# A nanobody against a GK1464-like domain

One leucine in a target loop is touched by all three CDRs of the starting nanobody. It belongs to a GK1464-like domain-containing protein from Paraliobacillus ryukyuensis, and lies in a largely hydrophobic site of strands and loops. All structures and binding effects described here are computed, and none is measured at the bench.

Target sequence: MELIKKQAVIDELRSKLELWKNACEVAHIDVYQHYQNGDLCYLGFQLSKQTRNFQIYLPYLIYDEEQLMPLTPIWTIEQSDNPIKKGFENVEQVISSILIAS

Starting nanobody: QVQLQESGGGLVQAGGSLRLSCAASGQTDSIIAMGWFRQAPGKEREFVALIELIGGRTYYADSVQGRFTISRDNAETTVYLQMNSLKPEDTAVYYCAAFADSDNPGIPYEQYWGQGTQVTVSS

Structure prediction before any mutation:
């Protein structure tokens, strides 16, 4: 029952693109998808602010081609050439980190 | 950096119960979720149950929903799988898995696996 459809996660992310674009003060933002060796995927956003690229995501365990399990509600931010940053407990912390870094 | 040790497998008659345990050791503070998978002879490994450690949310494969319960002991980073109403089709090697923050700067998360414990359900 509590398995999540991958397409539902992607659709929710797409529905939030304009909100995130405005909150992060960027011209362009897209859904980010990254798959690691069949078992894990990372879903979230990718954006560029000035000359810096950001990937912002949550990790999921792949149940099958259609369904996922969230592994944690804690966001990860990858920024160009910087170490991966973790521990962002909510959307507000993620947005603040992106705004400060720029 | 994380080691997993399963226990509690064995032989049981259909309709019976077993409780599996998985004790984690090493860098257990990095673990964000733990779970159980199983592999029957001639089949691919399949998901059974997962517990997300921050919020405590649990997830189950459809085939075990309502019969199996995953739980954890916060003090020792141990997870349990209570298996009730066992069926012959539950026969498999059960593997504990842990998903953790990685220490490697280019890899955000890592997976760890136990060696497995055999569960055999006779009819």
């Amino acid at each position: 029952m509590e398995l999540i459809k991958k397409q539902a996660v992607i659709d929710e992310l797409r529905s939030k693109l304009e909100l995130w674009k405005n909150a992060c003060e960027v011209a362009h933002i897209d859904v980010y998808q990254h798959y690691q060796n069949g078992d894990l995927c990372y879903l979230g956003f990718q954006l560029s602010k000035q000359t810096r690229n950001f990937q912002i995501y949550l990790p999921y365990l792949i149940y099958d081609e259609e369904q996922l399990m969230p592994l944690t509600p804690i966001w990860t931010i990858e920024q160009s050439d910087n170490p991966i940053k973790k521990g962002f407990e909510n959307v507000e912390q993620v947005i603040s980190s992106i705004l400060i870094a720029s | 950096q994380v080691q997993l040790q399963e226990s509690g497998g064995g032989l049981v008659q259909a309709g019976g119960s077993l409780r599996l345990s998985c004790a984690a050791s090493g860098q257990t503070d990095s673990i964000i979720a733990m779970g159980w998978f199983r592999q029957a002879p001639g089949k691919e490994r399949e998901f059974v149950a997962l517990i997300e450690l921050i919020g405590g949310r649990t997830y189950y494969a459809d085939s075990v929903q309502g019969r199996f319960t995953i739980s954890r002991d916060n003090a020792e980073t141990t997870v349990y799988l209570q298996m009730n109403s066992l069926k012959p089709e539950d026969t498999a090697v059960y593997y504990c898995a842990a998903f953790a923050d990685s220490d490697n700067p280019g890899i955000p998360y890592e997976q760890y696996w136990g060696q497995g414990t055999q569960v055999t359900v006779s009819s």

Numbering runs sequentially along each chain, without an antibody scheme. Mutations are always in the binder, and each design is built on and compared with the incumbent, the best so far.

## CDR2 and the base of CDR3

Ile54Pro + Phe99Glu is far inferior to the starting design by the score. In the incumbent, Ile54 rests on target Pro73, and Phe99 lies against target Leu40, Leu61 and Leu71. The variant yields no reliable pose, so its contacts are unknown. Burying a carboxylate among leucines is a plausible cost, though proline could also distort CDR2.

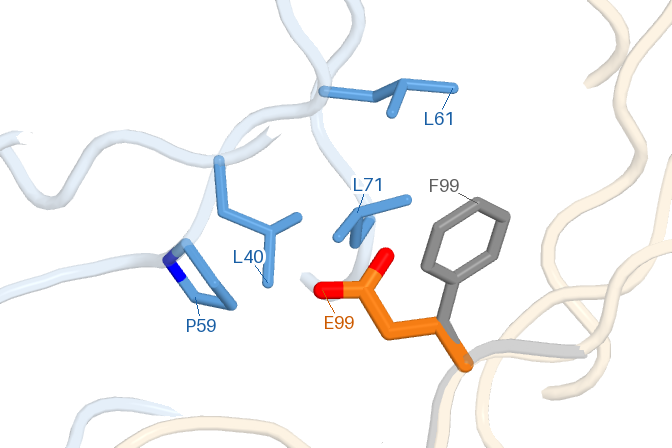
Phe99Glu overlaid on the earlier pose near target Leu40, Leu61 and Leu71, with the old side chain gray, the new one orange and target residues blue. Dashes in these pictures mark polar contacts in a single prediction; the text goes by what most predictions agree on, which may be fewer bonds.

With Tyr59Glu + Phe99Lys, the modelled interface deteriorates sharply. Tyr59 normally spans target Glu2, Leu3, Met69 and Pro70, so two aromatic contacts are exchanged for charges, and again the binder cannot be placed with confidence. The leucine patch probably suits neither sign of charge.

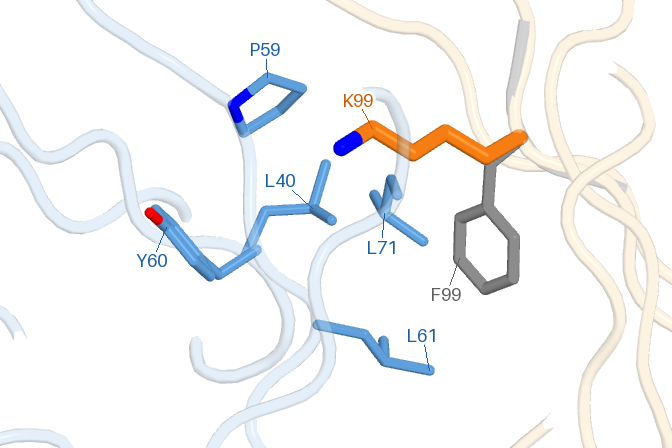
Phe99Lys overlaid on the earlier pose near target Leu40, Leu61 and Leu71.

Predicted affinity decreases with Ile54Leu + Tyr59Val. Leu54 makes no lasting contact, and Val59 reaches only target Glu2. Valine is hydrophobic but seems too short to cover the tyrosine's patch.

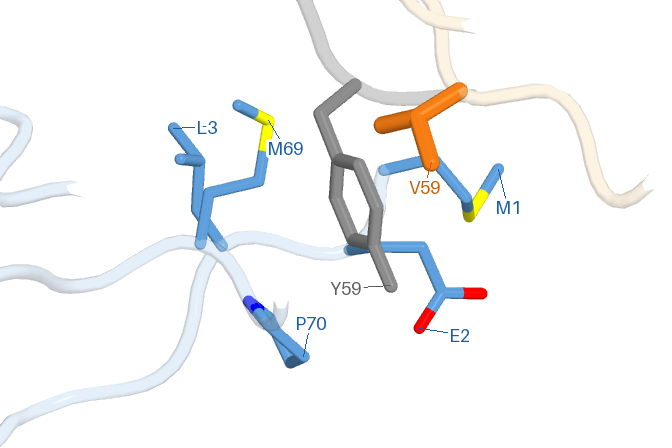
Tyr59Val with target Glu2, Leu3, Met69 and Pro70.

## CDR1 and the CDR3 loop

Ile32Ala + Tyr109Trp is predicted to be severely damaging. Ile32 sits against target Thr72, which alanine merely grazes. Trp109 retains the tyrosine's packing on target Tyr42 and Pro59 and adds Thr72, but loses Lys86 and the hydrogen bond to Thr76. Either lost bulk in CDR1 or extra bulk in CDR3 could be responsible.

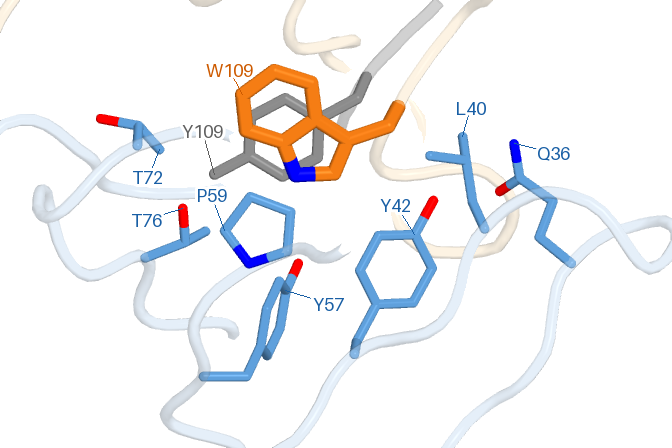
Tyr109Trp with target Tyr42, Pro59, Thr72 and Thr76.

Pro105Ser + Gly106Lys is predicted to stabilize the complex and becomes the incumbent. Pro105 only brushes target Ile84, and Gly106 has no consistent partner. Their replacements are also peripheral, with Ser105 near target Pro83 and Ile84, and Lys106 near Glu78 and Ile84. Binder Tyr109 gains a backbone hydrogen bond to target Gln36 but loses Tyr42 and Thr76. These contacts do not explain the gain, although replacing proline and glycine may reshape the loop.

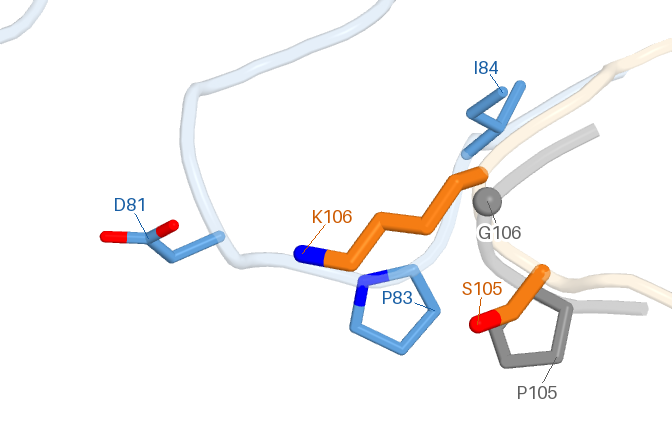
Pro105Ser + Gly106Lys beside target Asp81, Pro83 and Ile84.

The modelled interface deteriorates with Ile107Glu + Pro108Ala. Glu107 keeps the isoleucine's contact with target Gln36 and adds a hydrogen bond to His34. Pro108, however, nestles against target Tyr42, Tyr57 and Ile84, and of these alanine keeps only Tyr57. The lost packing may outweigh the new polar contact.

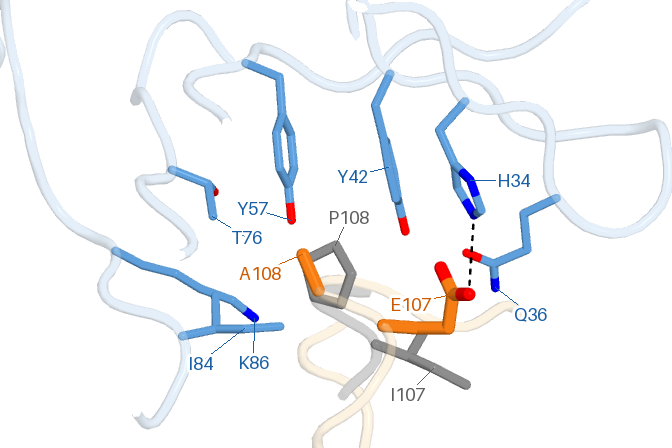
Ile107Glu + Pro108Ala with target His34, Gln36, Tyr42, Tyr57 and Ile84.

## The target's N-terminus and Lys86

Tyr59Lys + Ser102Asp brings a large decrease in predicted affinity. Lys59 touches target Met69 and hydrogen-bonds to the Pro70 backbone, but gives up the tyrosine's contacts with Met1, Glu2 and Leu3. Asp102 makes a backbone hydrogen bond to target Lys86, which serine hardly reaches. Binder Ala33 and Glu52 both lose target Leu71, suggesting that the disturbance spreads beyond the missing ring.

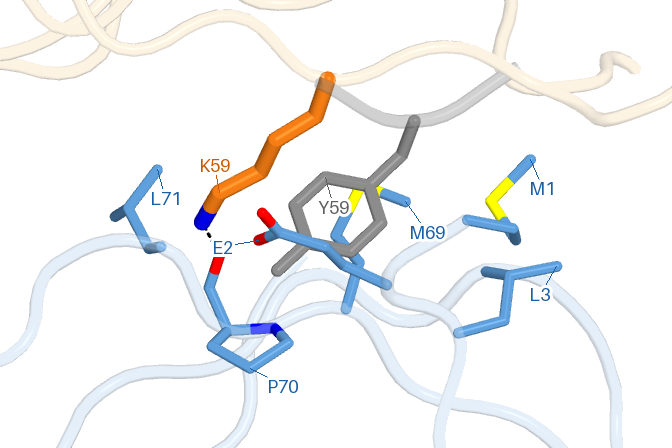
Tyr59Lys with target Met1, Glu2, Leu3, Met69 and Pro70.

Ser102Arg + Ile107Ser is predicted to destabilize the complex substantially. Arg102 also makes a backbone hydrogen bond to target Lys86, while Ser107 replaces packing on target Gln36 with a hydrogen bond. Binder Pro108 loses target Ile84, and Tyr109 loses Lys86. A positive charge near lysine and the loss of isoleucine's bulk are both possible causes.

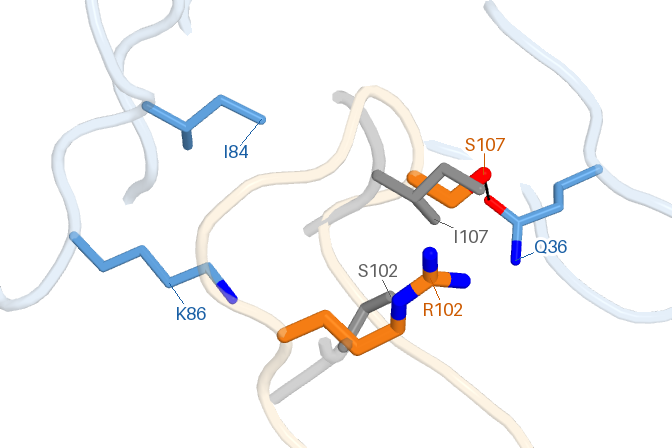
Ser102Arg + Ile107Ser with target Gln36, Ile84 and Lys86.

Arg57Ile + Phe99Tyr is superior by the score and is carried forward. Binder Ile57 touches target Met1, as arginine does, and Tyr99 preserves the contacts with target Leu40, Leu61 and Leu71. Unlike glutamate or lysine, tyrosine keeps an aromatic face against the leucines, and isoleucine may be a better partner for methionine. With contacts so little changed, the source of the gain is unclear.

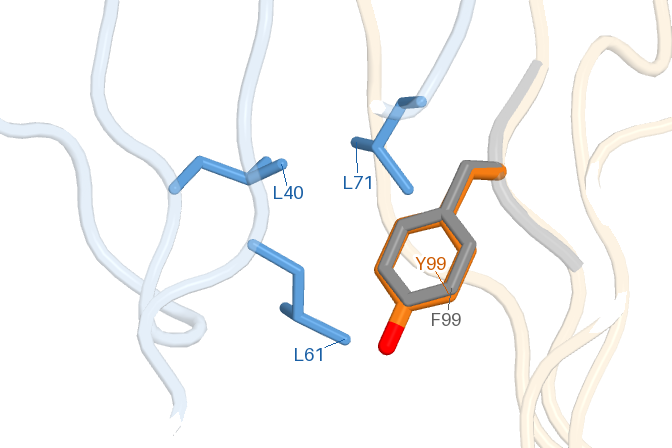
Phe99Tyr with target Leu40, Leu61 and Leu71.

For Thr58Pro + Pro108Leu, the modelled interface deteriorates markedly. Pro58 forms a backbone-to-backbone hydrogen bond with target Met1, which threonine only skims. Leu108 keeps the proline's partners, but binder Asp62 loses its backbone hydrogen bond to target Tyr63, and Tyr109 loses target Lys86. The local contacts hardly account for the drop; adding one proline and removing another may strain the backbone.

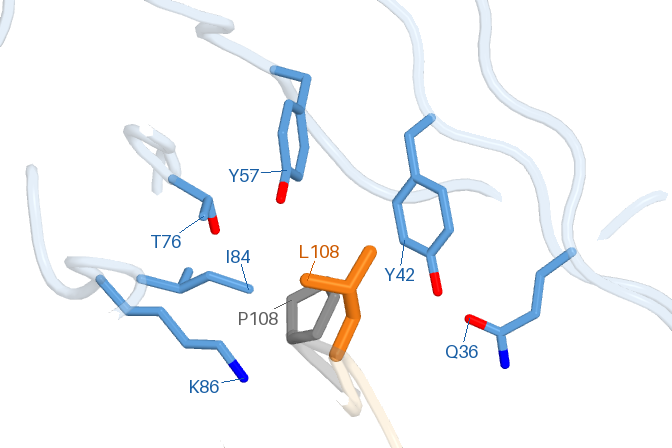
Pro108Leu with target Tyr42, Tyr57, Ile84 and Lys86.

## Around target Leu71 and Pro59

Predicted affinity increases with Ile32Phe + Glu52Thr, making it the incumbent. Phe32 extends the contact from target Thr72 to Pro59 and Leu71. Thr52 still touches Leu71, without bringing a charge next to it. Binder Ile54 gains target Ile74, and Tyr59 hydrogen-bonds to the target Pro70 backbone. Broader nonpolar contact probably offsets the loss of the salt bridge between binder Asp101 and target Lys86, though the two mutations cannot be separated.

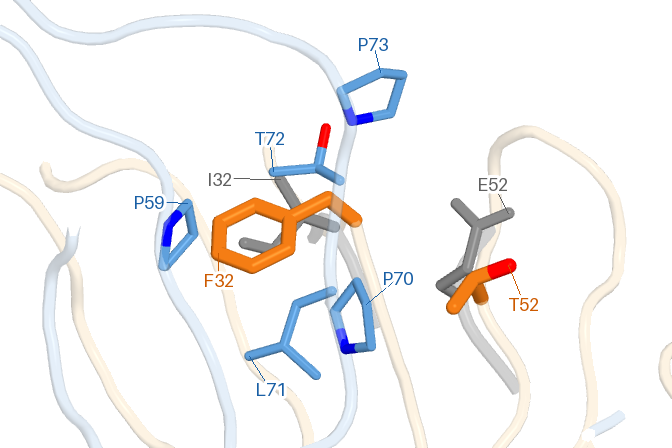
Ile32Phe + Glu52Thr with target Pro59, Leu71 and Thr72.

Tyr59Met + Tyr109Trp is predicted to be highly damaging. Met59 holds target Leu3 and Met69 but loses Glu2 and Pro70, including the hydrogen bond. In this incumbent, Tyr109 lies on target Tyr42, Tyr57 and Pro59 and hydrogen-bonds to Thr76. Tryptophan keeps that packing but only leans on Thr76. Hydrophobic bulk alone appears unable to stand in for this pair of tyrosines.

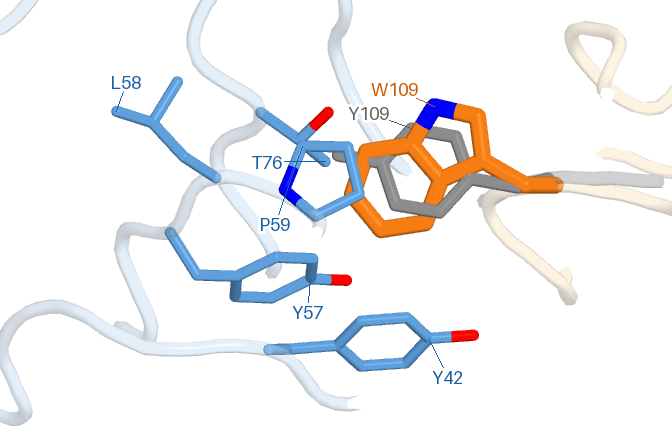
Tyr109Trp with target Tyr42, Tyr57, Pro59 and Thr76.

Phe32Ala + Tyr109Trp is greatly inferior by the score. Ala32 gives up target Pro59 and scarcely reaches Leu71 or Thr72. Trp109 picks up Thr72 and a backbone hydrogen bond to target Gln36, at the expense of Tyr57 and Thr76. Binder Ala33 and Leu50 also leave target Leu71, so the larger ring does not seem to make up for the smaller CDR1 residue.

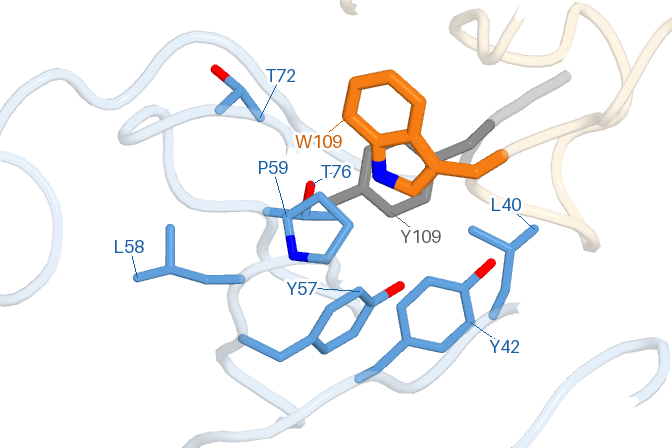
Tyr109Trp with target Tyr42, Tyr57, Pro59, Thr72 and Thr76.

## CDR3 and the target's tyrosines

Predicted affinity decreases steeply with Asp101Ala + Tyr109Phe. Ala101 nearly loses the aspartate's contact with target Lys86. Phe109 keeps target Tyr42, Tyr57 and Pro59 but has no hydroxyl for Thr76, and packing on target Leu61 and Leu71 thins elsewhere. The polar groups may help position CDR3, though neither is tested alone.

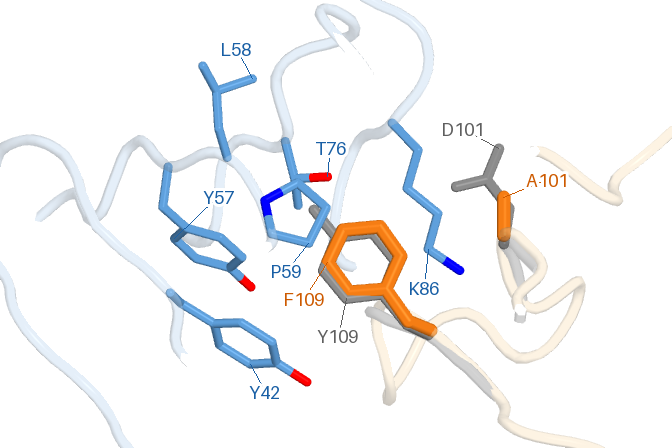
Asp101Ala + Tyr109Phe with target Tyr42, Tyr57, Pro59, Thr76 and Lys86.

Ser105Tyr + Pro108Arg is predicted to strongly destabilize the complex. Tyr105 reproduces the serine's contact with target Pro83 and its backbone hydrogen bond with Ile84. Arg108 loses the proline's packing on Ile84 but gains hydrogen bonds to target His34 and Tyr57 and a salt bridge to Glu78. The contacts look favorable and leave the outcome unexplained; desolvating arginine or losing proline's rigidity may cost more than they return.

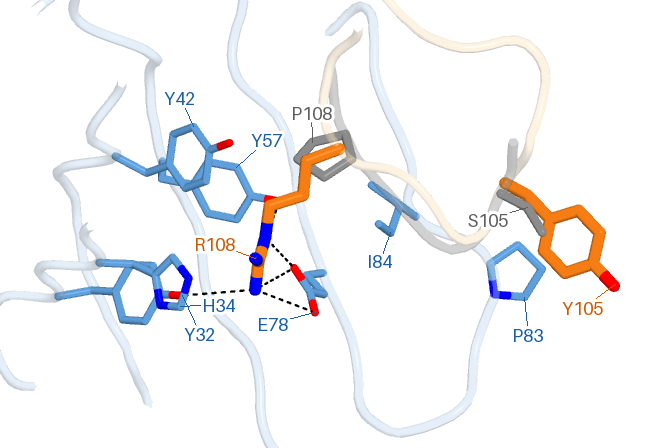
Ser105Tyr + Pro108Arg with target His34, Tyr57, Glu78, Pro83 and Ile84.

With Pro108Leu + Tyr109Leu, the modelled interface deteriorates severely. Leu108 loses target Ile84. Leu109 touches target Leu40 and Tyr42, abandoning Tyr57, Pro59 and Thr76. Backbone hydrogen bonds from binder Ser105 and Ile107 to target Ile84 and Lys86 also disappear, which suggests that the two rings help hold the loop in register.

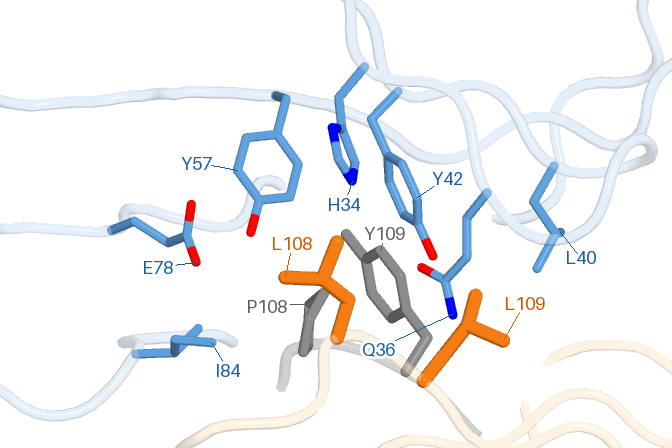
Pro108Leu + Tyr109Leu with target Leu40, Tyr42, Tyr57 and Ile84.

## What the predictions favor

The best design carries Ile32Phe + Glu52Thr + Arg57Ile + Phe99Tyr + Pro105Ser + Gly106Lys. It is far superior to the start by the score, and its interface is predicted with confidence.

Best design: QVQLQESGGGLVQAGGSLRLSCAASGQTDSIFAMGWFRQAPGKEREFVALITLIGGITYYADSVQGRFTISRDNAETTVYLQMNSLKPEDTAVYYCAAYADSDNSKIPYEQYWGQGTQVTVSS

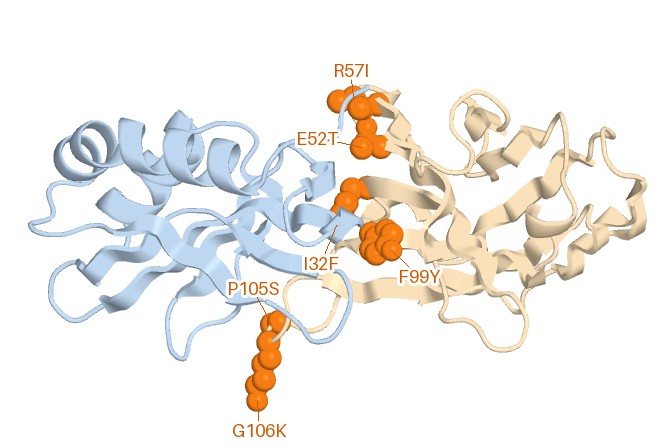
The final complex, with the target pale blue, the binder pale orange and side chains that differ from the start as orange spheres.

The predictions favor broad nonpolar cover over target Leu40, Leu61, Met69 and Leu71. Binder position 99 suits an aromatic ring and position 32 a large hydrophobe, supported by Ala33, Phe47, Leu50, an uncharged Thr52 and Ile54. Tyrosine is preferred at binder 59, where it links the target's N-terminus to Met69 and Pro70.

In CDR3, the models favor Pro108 and Tyr109 against target Tyr42, Tyr57 and Pro59, with backbone hydrogen bonds to target Ile84 and Lys86 and Asp101 kept beside that lysine. The peripheral positions 105 and 106 accept serine and lysine.

Because mutations come in pairs, each preference is an inference. The predictions argue against charge at binder 99, shrinking 32, replacing Tyr59, Pro108 or Tyr109, and trading close packing for extra hydrogen bonds or salt bridges.